# Mutating an antibody against an anti-sigma factor antagonist

The target was an anti-sigma factor antagonist from an Acidobacteriota bacterium.

Target sequence: MTPRPGAGRDFELTDIAVTEERDHDVLVLLPAGSLDSGNVHKFESIVMAHVNNGERRLIVDFSGLNFVSSAGLRVFIIAARALQARMGQIILCSMKNHVEDVFRVSGIYRVITIKESRAAALAALAALA

Starting antibody Fv, numbered sequentially along each chain: VH: QVQLVESGPGRVKPSQTLSLTCTVSGDSLSSENVSWNWIRQPAGKELEWIGRIDKDGKTLYNPSLKSRVTISVDRSKNEFSLTLNSVTAADTAVYFCGRGAGWSKLDYWGQGTLVTVSS VL: AIQMTQSPSTLSASVGDRVTITCRASQDLILGVAWYQQKPGKAPKLLIYDTSKLQSGVPTRFSGSGSGTEFTLTISSLQPDDFASYYCQQSEGPSTFGRGTKVEIK

Predicted starting complex, target first:
């Protein structure tokens, strides 16, 4: 795919594709691509719409994410706070090593459980009940 | 009921290695969503975070100390340890262990142990 | 590492006064800050976590606020037990403490 020509290429990096799946009462979100300052607001809107509509148990499956910037971390903190207030949970899973390192260095694992796979994340949600 | 207790020698000679152990009761080193921390405070001075270790054995260290510090766990004894190499008088301080949990908090601290570096 | 600039370094106050202590982070924080009280010869005691959440057993005269880079600890009506040193802490990456504020009588 050829890059788009013209001035302001930096202003065109905004979209993130999010697939949604359901396993009983658990909503699984599968963002794809990169999560950065240019698209974090879109992803935040998607996640928070679900939380505000009553979803209580969320998994975010990172298998399609190749990069997460520090700006991208805040959406997960906002969601975790909102779910905690509603007696819900969010678990993250399936991170590539370099993505997981960002979350570990930031200290987010003290707030949000991170698991190696979706199966492990589902088991952890069941244990938190 | 979580309790943390520091133990180790009170005096270390310059250029030698400082070693401390924190014994944890009322919680497990394998607990989800916690970190196990070392903090120090020279007399009359500010708190300085040394580093942490999580349930998976992953560590993070203060950059100013990273070349000299190691934190490790002994799960069979429910203890975690600090090793600081090549000490000088500047390493004289009260050393605390602490449990880091949730939203930016060290909710349980040991009582602290004074380590003096002198010949 | 993220620096925490705490002010004032010393604060003289009377029982009943409203006391405000400030910490400024060198960059925006997403995990908030914690506030600790420390008396001579003792370990620090957690007062506030996640910027504004009161730790269990801590009197309601203590409160925290802030976001981004600016955070405050407030004691609404200072009591004799509150003369101590106070520290803020951030825990995003390598953790850092503010240099402390000593709250003294008079």
């Amino acid at each position: 795919m050829t890059p788009r020509p013209g001035a302001g290429r930096d202003f065109e990096l905004t979209d993130i594709a999010v697939t949604e799946e359901r396993d009983h009462d658990v909503l699984v979100l599968l963002p794809a691509g990169s999560l950065d300052s240019g698209n974090v607001h879109k992803f935040e809107s998607i996640v928070m719409a679900h939380v505000n509509n009553g979803e209580r148990r969320l998994i975010v499956d990172f298998s399609g994410l190749n990069f997460v910037s520090s700006a991208g971390l805040r959406v997960f903190i906002i969601a975790a706070r909102a779910l905690q207030a509603r007696m819900g949970q969010i678990i993250l899973c399936s991170m590539k090593n370099h993505v997981e390192d960002v979350f570990r260095v930031s200290g987010i694992y003290r707030v949000i459980t991170i698991k190696e796979s979706r199966a492990a994340a589902l088991a952890a949600l069941a244990a938190l009940a | 009921q979580v309790q943390l207790v520091e133990s180790g020698p009170g005096r270390v000679k310059p250029s030698q290695t400082l070693s401390l152990t924190c014994t944890v009761s009322g919680d497990s080193l394998s607990s989800e969503n916690v970190s196990w921390n070392w903090i120090r405070q020279p007399a009359g001075k500010e708190l300085e975070w040394i580093g942490r270790i999580d349930k998976d054995g992953k560590t993070l260290y203060n950059p100013s100390l990273k070349s000299r510090v190691t934190i490790s766990v002994d799960r069979s004894k429910n203890e975690f340890s600090l090793t600081l190499n090549s000490v000088t008088a500047a390493d004289t301080a009260v050393y605390f262990c602490g449990r880091g949990a949730g939203w930016s908090k060290l909710d349980y601290w040991g009582q602290g142990t004074l380590v003096t570096v002198s010949s | 590492a993220i620096q925490m600039t705490q002010s004032p370094s010393t604060l003289s106050a009377s029982v009943g006064d409203r006391v405000t202590i400030t910490c400024r982070a060198s960059q925006d924080l997403i995990l908030g800050v914690a506030w600790y009280q420390q008396k001579p010869g003792k370990a620090p005691k957690l007062l506030i976590y996640d910027t504004s959440k009161l730790q269990s057993g801590v009197p309601t005269r203590f409160s925290g606020s802030g976001s981004g880079t600016e955070f405050t600890l407030t004691i609404s009506s200072l009591q004799p037990d509150d003369f101590a040193s106070y520290y803020c802490q951030q825990s995003e990456g390598p953790s850092t403490f503010g240099r402390g504020t000593k709250v003294e009588i008079k």

All structures and changes in binding described here were computed, and none was checked by experiment.

## 1. Heavy-chain L60Y/G102V

Heavy-chain L60 grazed target V105, while heavy-chain G102 hydrogen-bonded to target R110, backbone to backbone. With L60Y/G102V, the modelled interaction got weaker. The mutant had no reliable pose. The larger side chains may have crowded the interface, but neither mutation could be blamed alone.

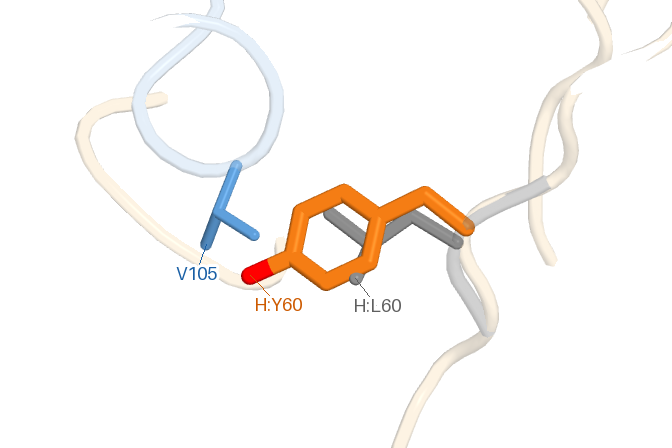
Heavy-chain L60Y laid onto the earlier pose, with the old side chain gray, the new one orange and target V105 blue. These views use one predicted model apiece and draw its polar contacts as dashes; a bond that most other predictions lack is treated as absent in the text.

## 2. Heavy-chain G100D/light-chain G93I

This mutant replaced heavy-chain G100, which lightly touched target R110, and light-chain G93, whose backbone hydrogen-bonded to that of target V105. The modelled interaction weakened, and the antibody could not be placed with confidence. Glycine allows close approaches and unusual backbone angles, which either loop may have needed.

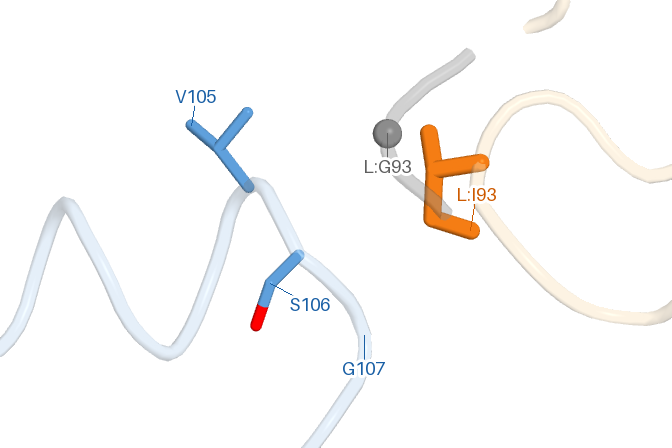
Light-chain G93I with target V105, S106 and G107.

## 3. Heavy-chain V34G

V34G removed a CDR-H1 side chain from a residue that only brushed target Y109. The result was a weaker modelled interaction, with no dependable pose. So faint a contact hardly explained the loss; the valine may instead have supported its own loop.

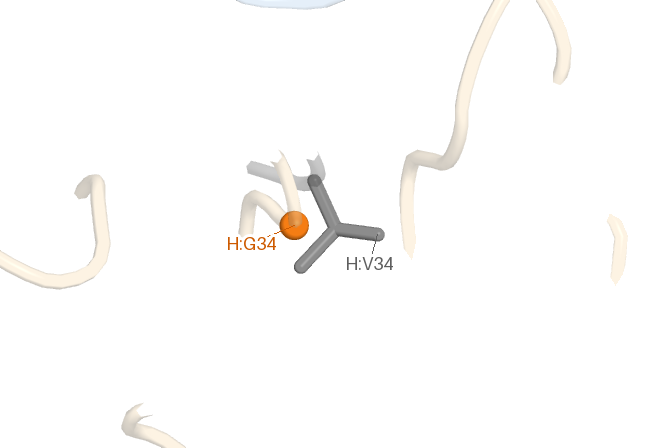
Heavy-chain V34G, with no target residue close enough to draw.

## 4. Heavy-chain D54E/D56N

Both heavy-chain aspartates formed salt bridges with target R104, and D54 also rested against target Y109. Lengthening D54 and neutralizing D56 made the modelled interaction weaker. No trustworthy pose emerged to show why, and the starting design remained the running best.

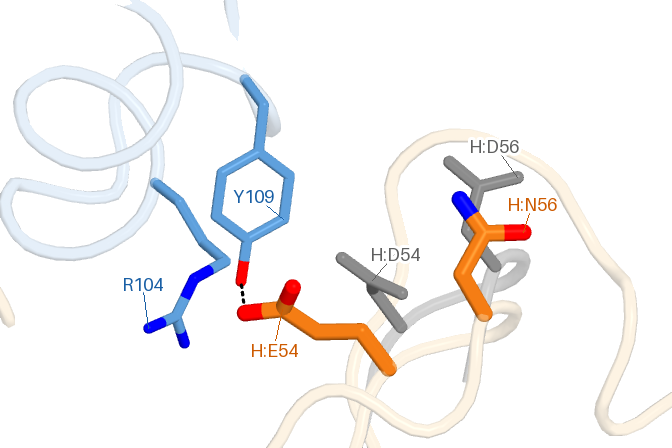
Heavy-chain D54E/D56N with target R104 and Y109.

## 5. Heavy-chain D56W

Here heavy-chain D56 alone changed, giving up its salt bridge with target R104 for a large aromatic ring. The modelled interaction got much stronger, and this mutant became the running best.

The tryptophan packed against target R104 and Y109. Arginine offers a flat face and a hydrocarbon stem as well as a charge, so covering it and the nearby tyrosine was probably worth more than the ion pair.

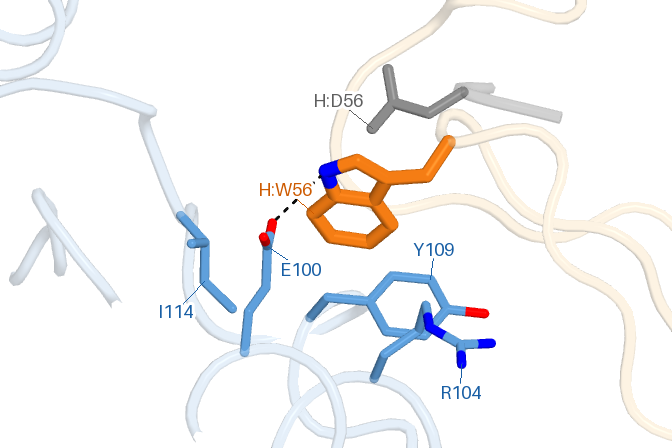
Heavy-chain D56W with target E100, R104, Y109 and I114.

## 6. Light-chain G93R

Light-chain G93, the backbone partner of target V105, became an arginine. Compared with the running best, the modelled interaction was far weaker, and the pose was uncertain. Together with mutant 2, this suggested that CDR-L3 had little room for a bulky side chain here.

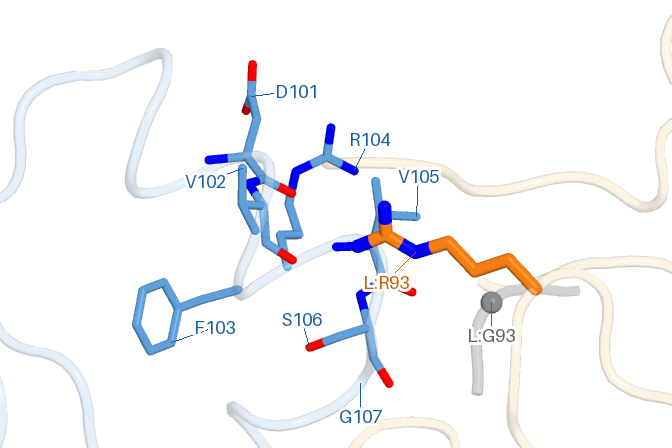
Light-chain G93R laid onto the earlier pose, with target residues D101 through G107.

## 7. Heavy-chain K105L

Heavy-chain K105, in CDR-H3, had no consistent contact with the target. Swapping it for leucine strengthened the modelled interaction greatly, so K105L joined D56W in the running best.

The leucine itself only grazed target R110. Elsewhere, heavy-chain W103 regained a hydrogen bond to target Q84 seen in the starting design, and heavy-chain R52 no longer sat near the like charge of R110. Removing a positive charge may have eased the approach to this arginine-rich surface.

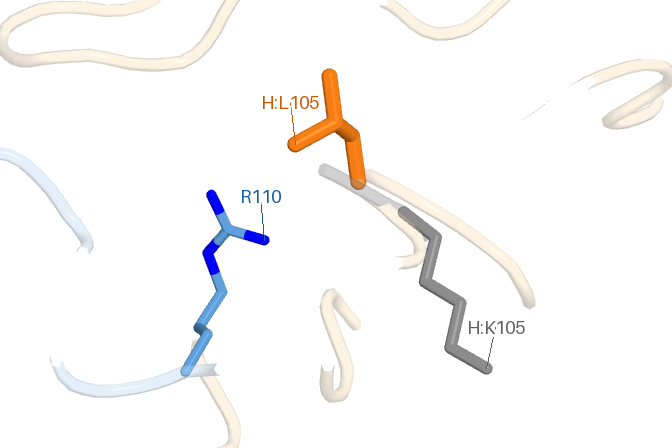
Heavy-chain K105L with target R110.

## 8. Heavy-chain S35D/light-chain G32S

Heavy-chain S35 lay against target Y109, whereas light-chain G32 made no lasting contact. When both were mutated, the modelled interaction got stronger, and the pair was carried into the running best.

Heavy-chain D35 packed against target Y109 and R110, hydrogen-bonding to the tyrosine and forming a salt bridge with the arginine. Light-chain S32 merely skimmed target R81. Some contacts elsewhere were lost, including light-chain L31 against target G107, and heavy-chain R52 was again near R110. The aspartate's contacts offered a plausible reason for the gain, although neither mutation was tried alone.

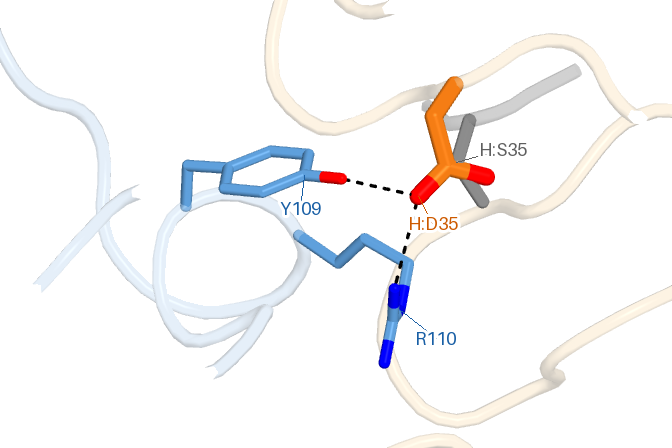
Heavy-chain S35D with target Y109 and R110.

## 9. Light-chain I30M/S91D

Before these mutations, light-chain I30 sat against target R74 and I77, and the backbone of light-chain S91 hydrogen-bonded to target R110. The modelled interaction stayed about the same, so neither was kept.

M30 additionally reached target L73 and I108, while D91 added packing and a salt bridge with R110. However, heavy-chain G102 lost its backbone bond to R110, and heavy-chain W103 came away from I77. The gains and losses may have cancelled.

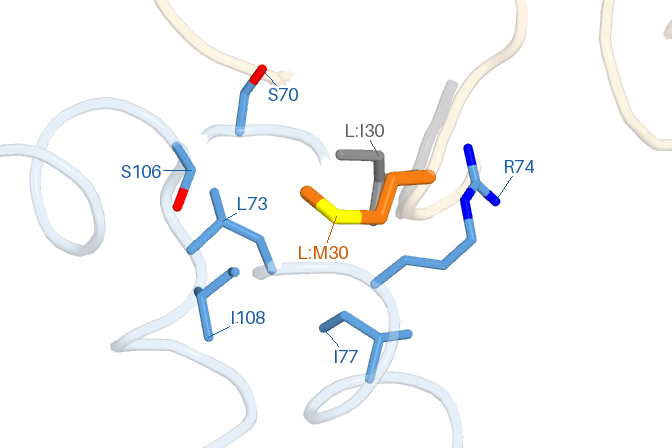
Light-chain I30M with target residues including L73, R74, I77 and I108.

## 10. Heavy-chain D54Y

In the running best, heavy-chain D54 leaned on target R104 and Y109. A tyrosine there left the modelled interaction essentially unchanged and was not adopted.

Y54 packed against Y109, but heavy-chain W56 stopped doing so, and heavy-chain K58 gained a salt bridge with target E100. The two antibody rings may have competed for the same surface.

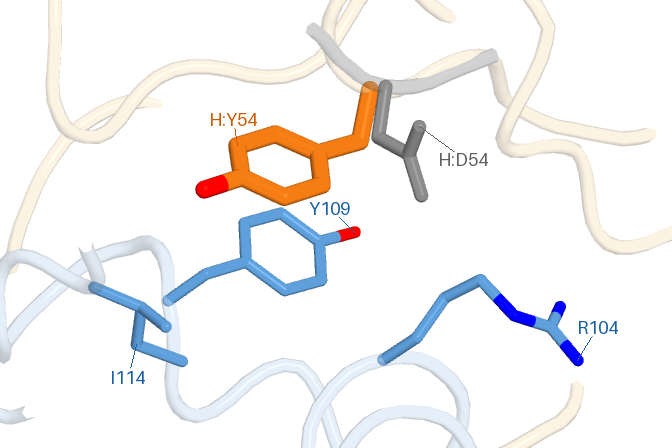
Heavy-chain D54Y with target R104, Y109 and I114.

## 11. Light-chain D50N

D50N neutralized a light-chain aspartate that formed a salt bridge with target R81. The modelled interaction held roughly steady, and the running best stood. The asparagine hydrogen-bonded to R81, as did the backbone of light-chain L31, which probably made up for the missing charge.

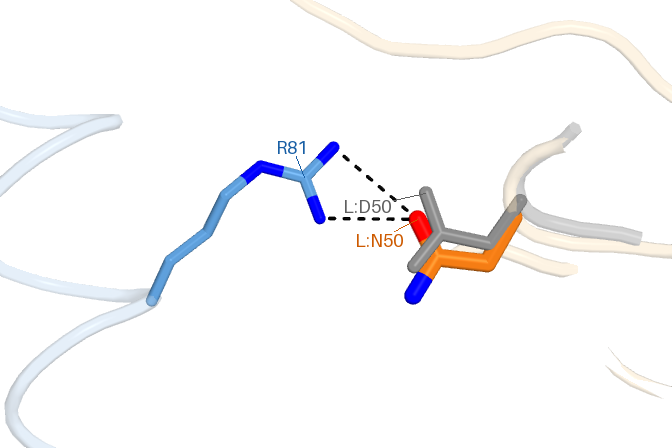
Light-chain D50N with target R81.

## 12. Heavy-chain D35F

Phenylalanine replaced heavy-chain D35, which had a hydrogen bond to target Y109 and a salt bridge with target R110. This weakened the modelled interaction.

The ring packed against target G107, Y109 and R110 but could supply neither polar bond, and heavy-chain R52 also lost its hydrogen bond to Y109. Extra packing apparently did not cover the cost.

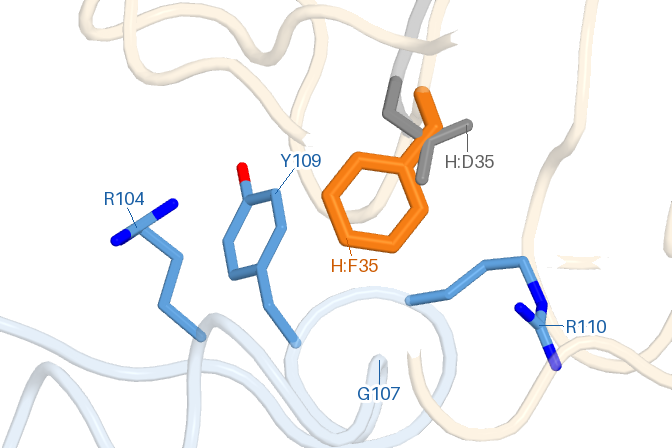
Heavy-chain D35F with target R104, G107, Y109 and R110.

## 13. Heavy-chain D35Y/A101T

The same aspartate, partner to target Y109 and R110, became tyrosine, while heavy-chain A101, in glancing contact with R110, became threonine. The modelled interaction came out weaker than in the running best.

Y35 packed much as phenylalanine had and hydrogen-bonded to the backbone of target R104; T101 still only brushed R110. The missing salt bridge was a likely cause, though an effect of A101T could not be excluded.

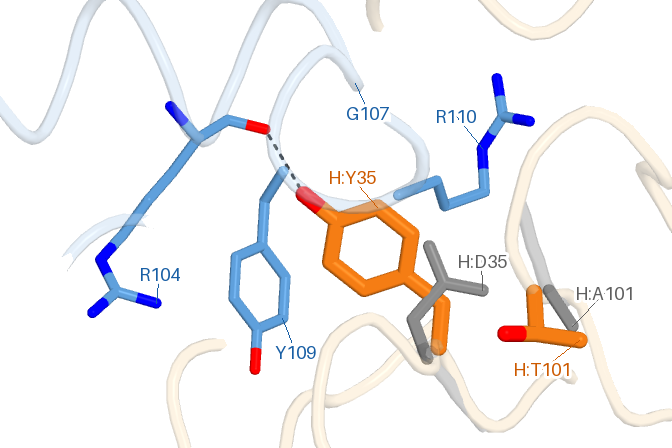
Heavy-chain D35Y/A101T with target R104, G107, Y109 and R110.

## 14. Heavy-chain D35L

D35L put a similarly shaped, nonpolar side chain where the heavy-chain aspartate had bonded to target Y109 and R110. Again the modelled interaction got weaker, and D35 stayed.

The leucine packed only against R110. Since it fell short as the aromatic rings had, lost polar bonding seemed a better explanation than bulk alone.

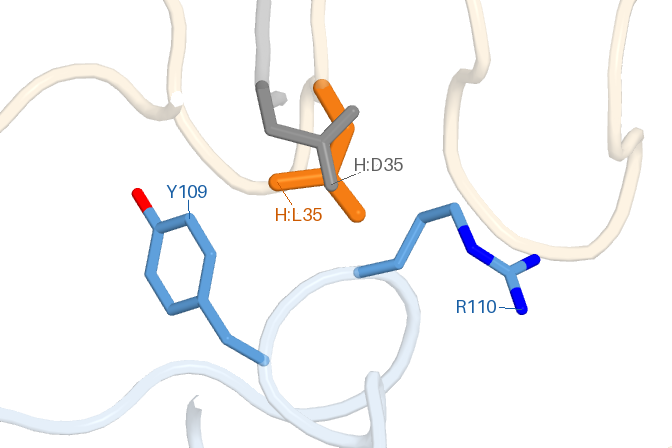
Heavy-chain D35L with target Y109 and R110.

## What the target wants from a binder

The best design was mutant 8, carrying heavy-chain S35D/D56W/K105L and light-chain G32S. Its modelled interaction was far stronger than that of the starting design, and its interface was predicted with confidence.

Final sequence: VH: QVQLVESGPGRVKPSQTLSLTCTVSGDSLSSENVDWNWIRQPAGKELEWIGRIDKWGKTLYNPSLKSRVTISVDRSKNEFSLTLNSVTAADTAVYFCGRGAGWSLLDYWGQGTLVTVSS VL: AIQMTQSPSTLSASVGDRVTITCRASQDLILSVAWYQQKPGKAPKLLIYDTSKLQSGVPTRFSGSGSGTEFTLTISSLQPDDFASYYCQQSEGPSTFGRGTKVEIK

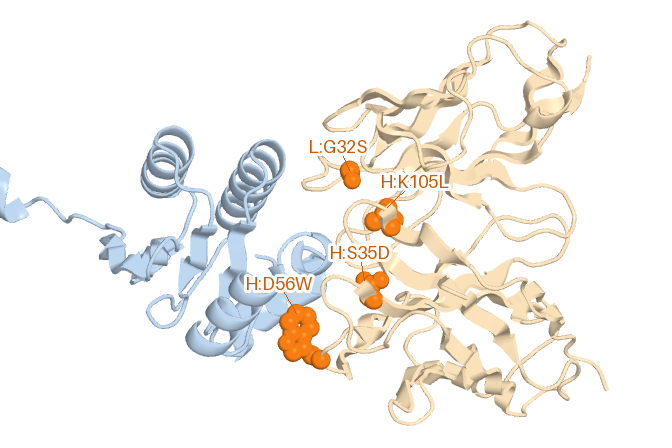
The whole final complex, with the target pale blue, the antibody pale orange and the mutated side chains as orange spheres.

Much of the interface centred on target R104, Y109 and R110. There the predictions favored a tryptophan at heavy-chain 56 to cover R104, Y109 and I114, an aspartate at heavy-chain 35 to bond with Y109 and R110, and leucine over lysine at heavy-chain 105. Heavy-chain W103 and light-chain I30 and L31 supplied hydrophobic packing around target I77, while target R81 accepted either aspartate or asparagine at light-chain 50.

The predictions also favored keeping heavy-chain V34 and light-chain G93, and possibly heavy-chain G100 and G102, which were changed only alongside other mutations. They argued against hydrophobic or aromatic residues at heavy-chain 35, and showed no clear benefit from the contacts made by heavy-chain D54Y or light-chain I30M/S91D, which came at the expense of existing ones.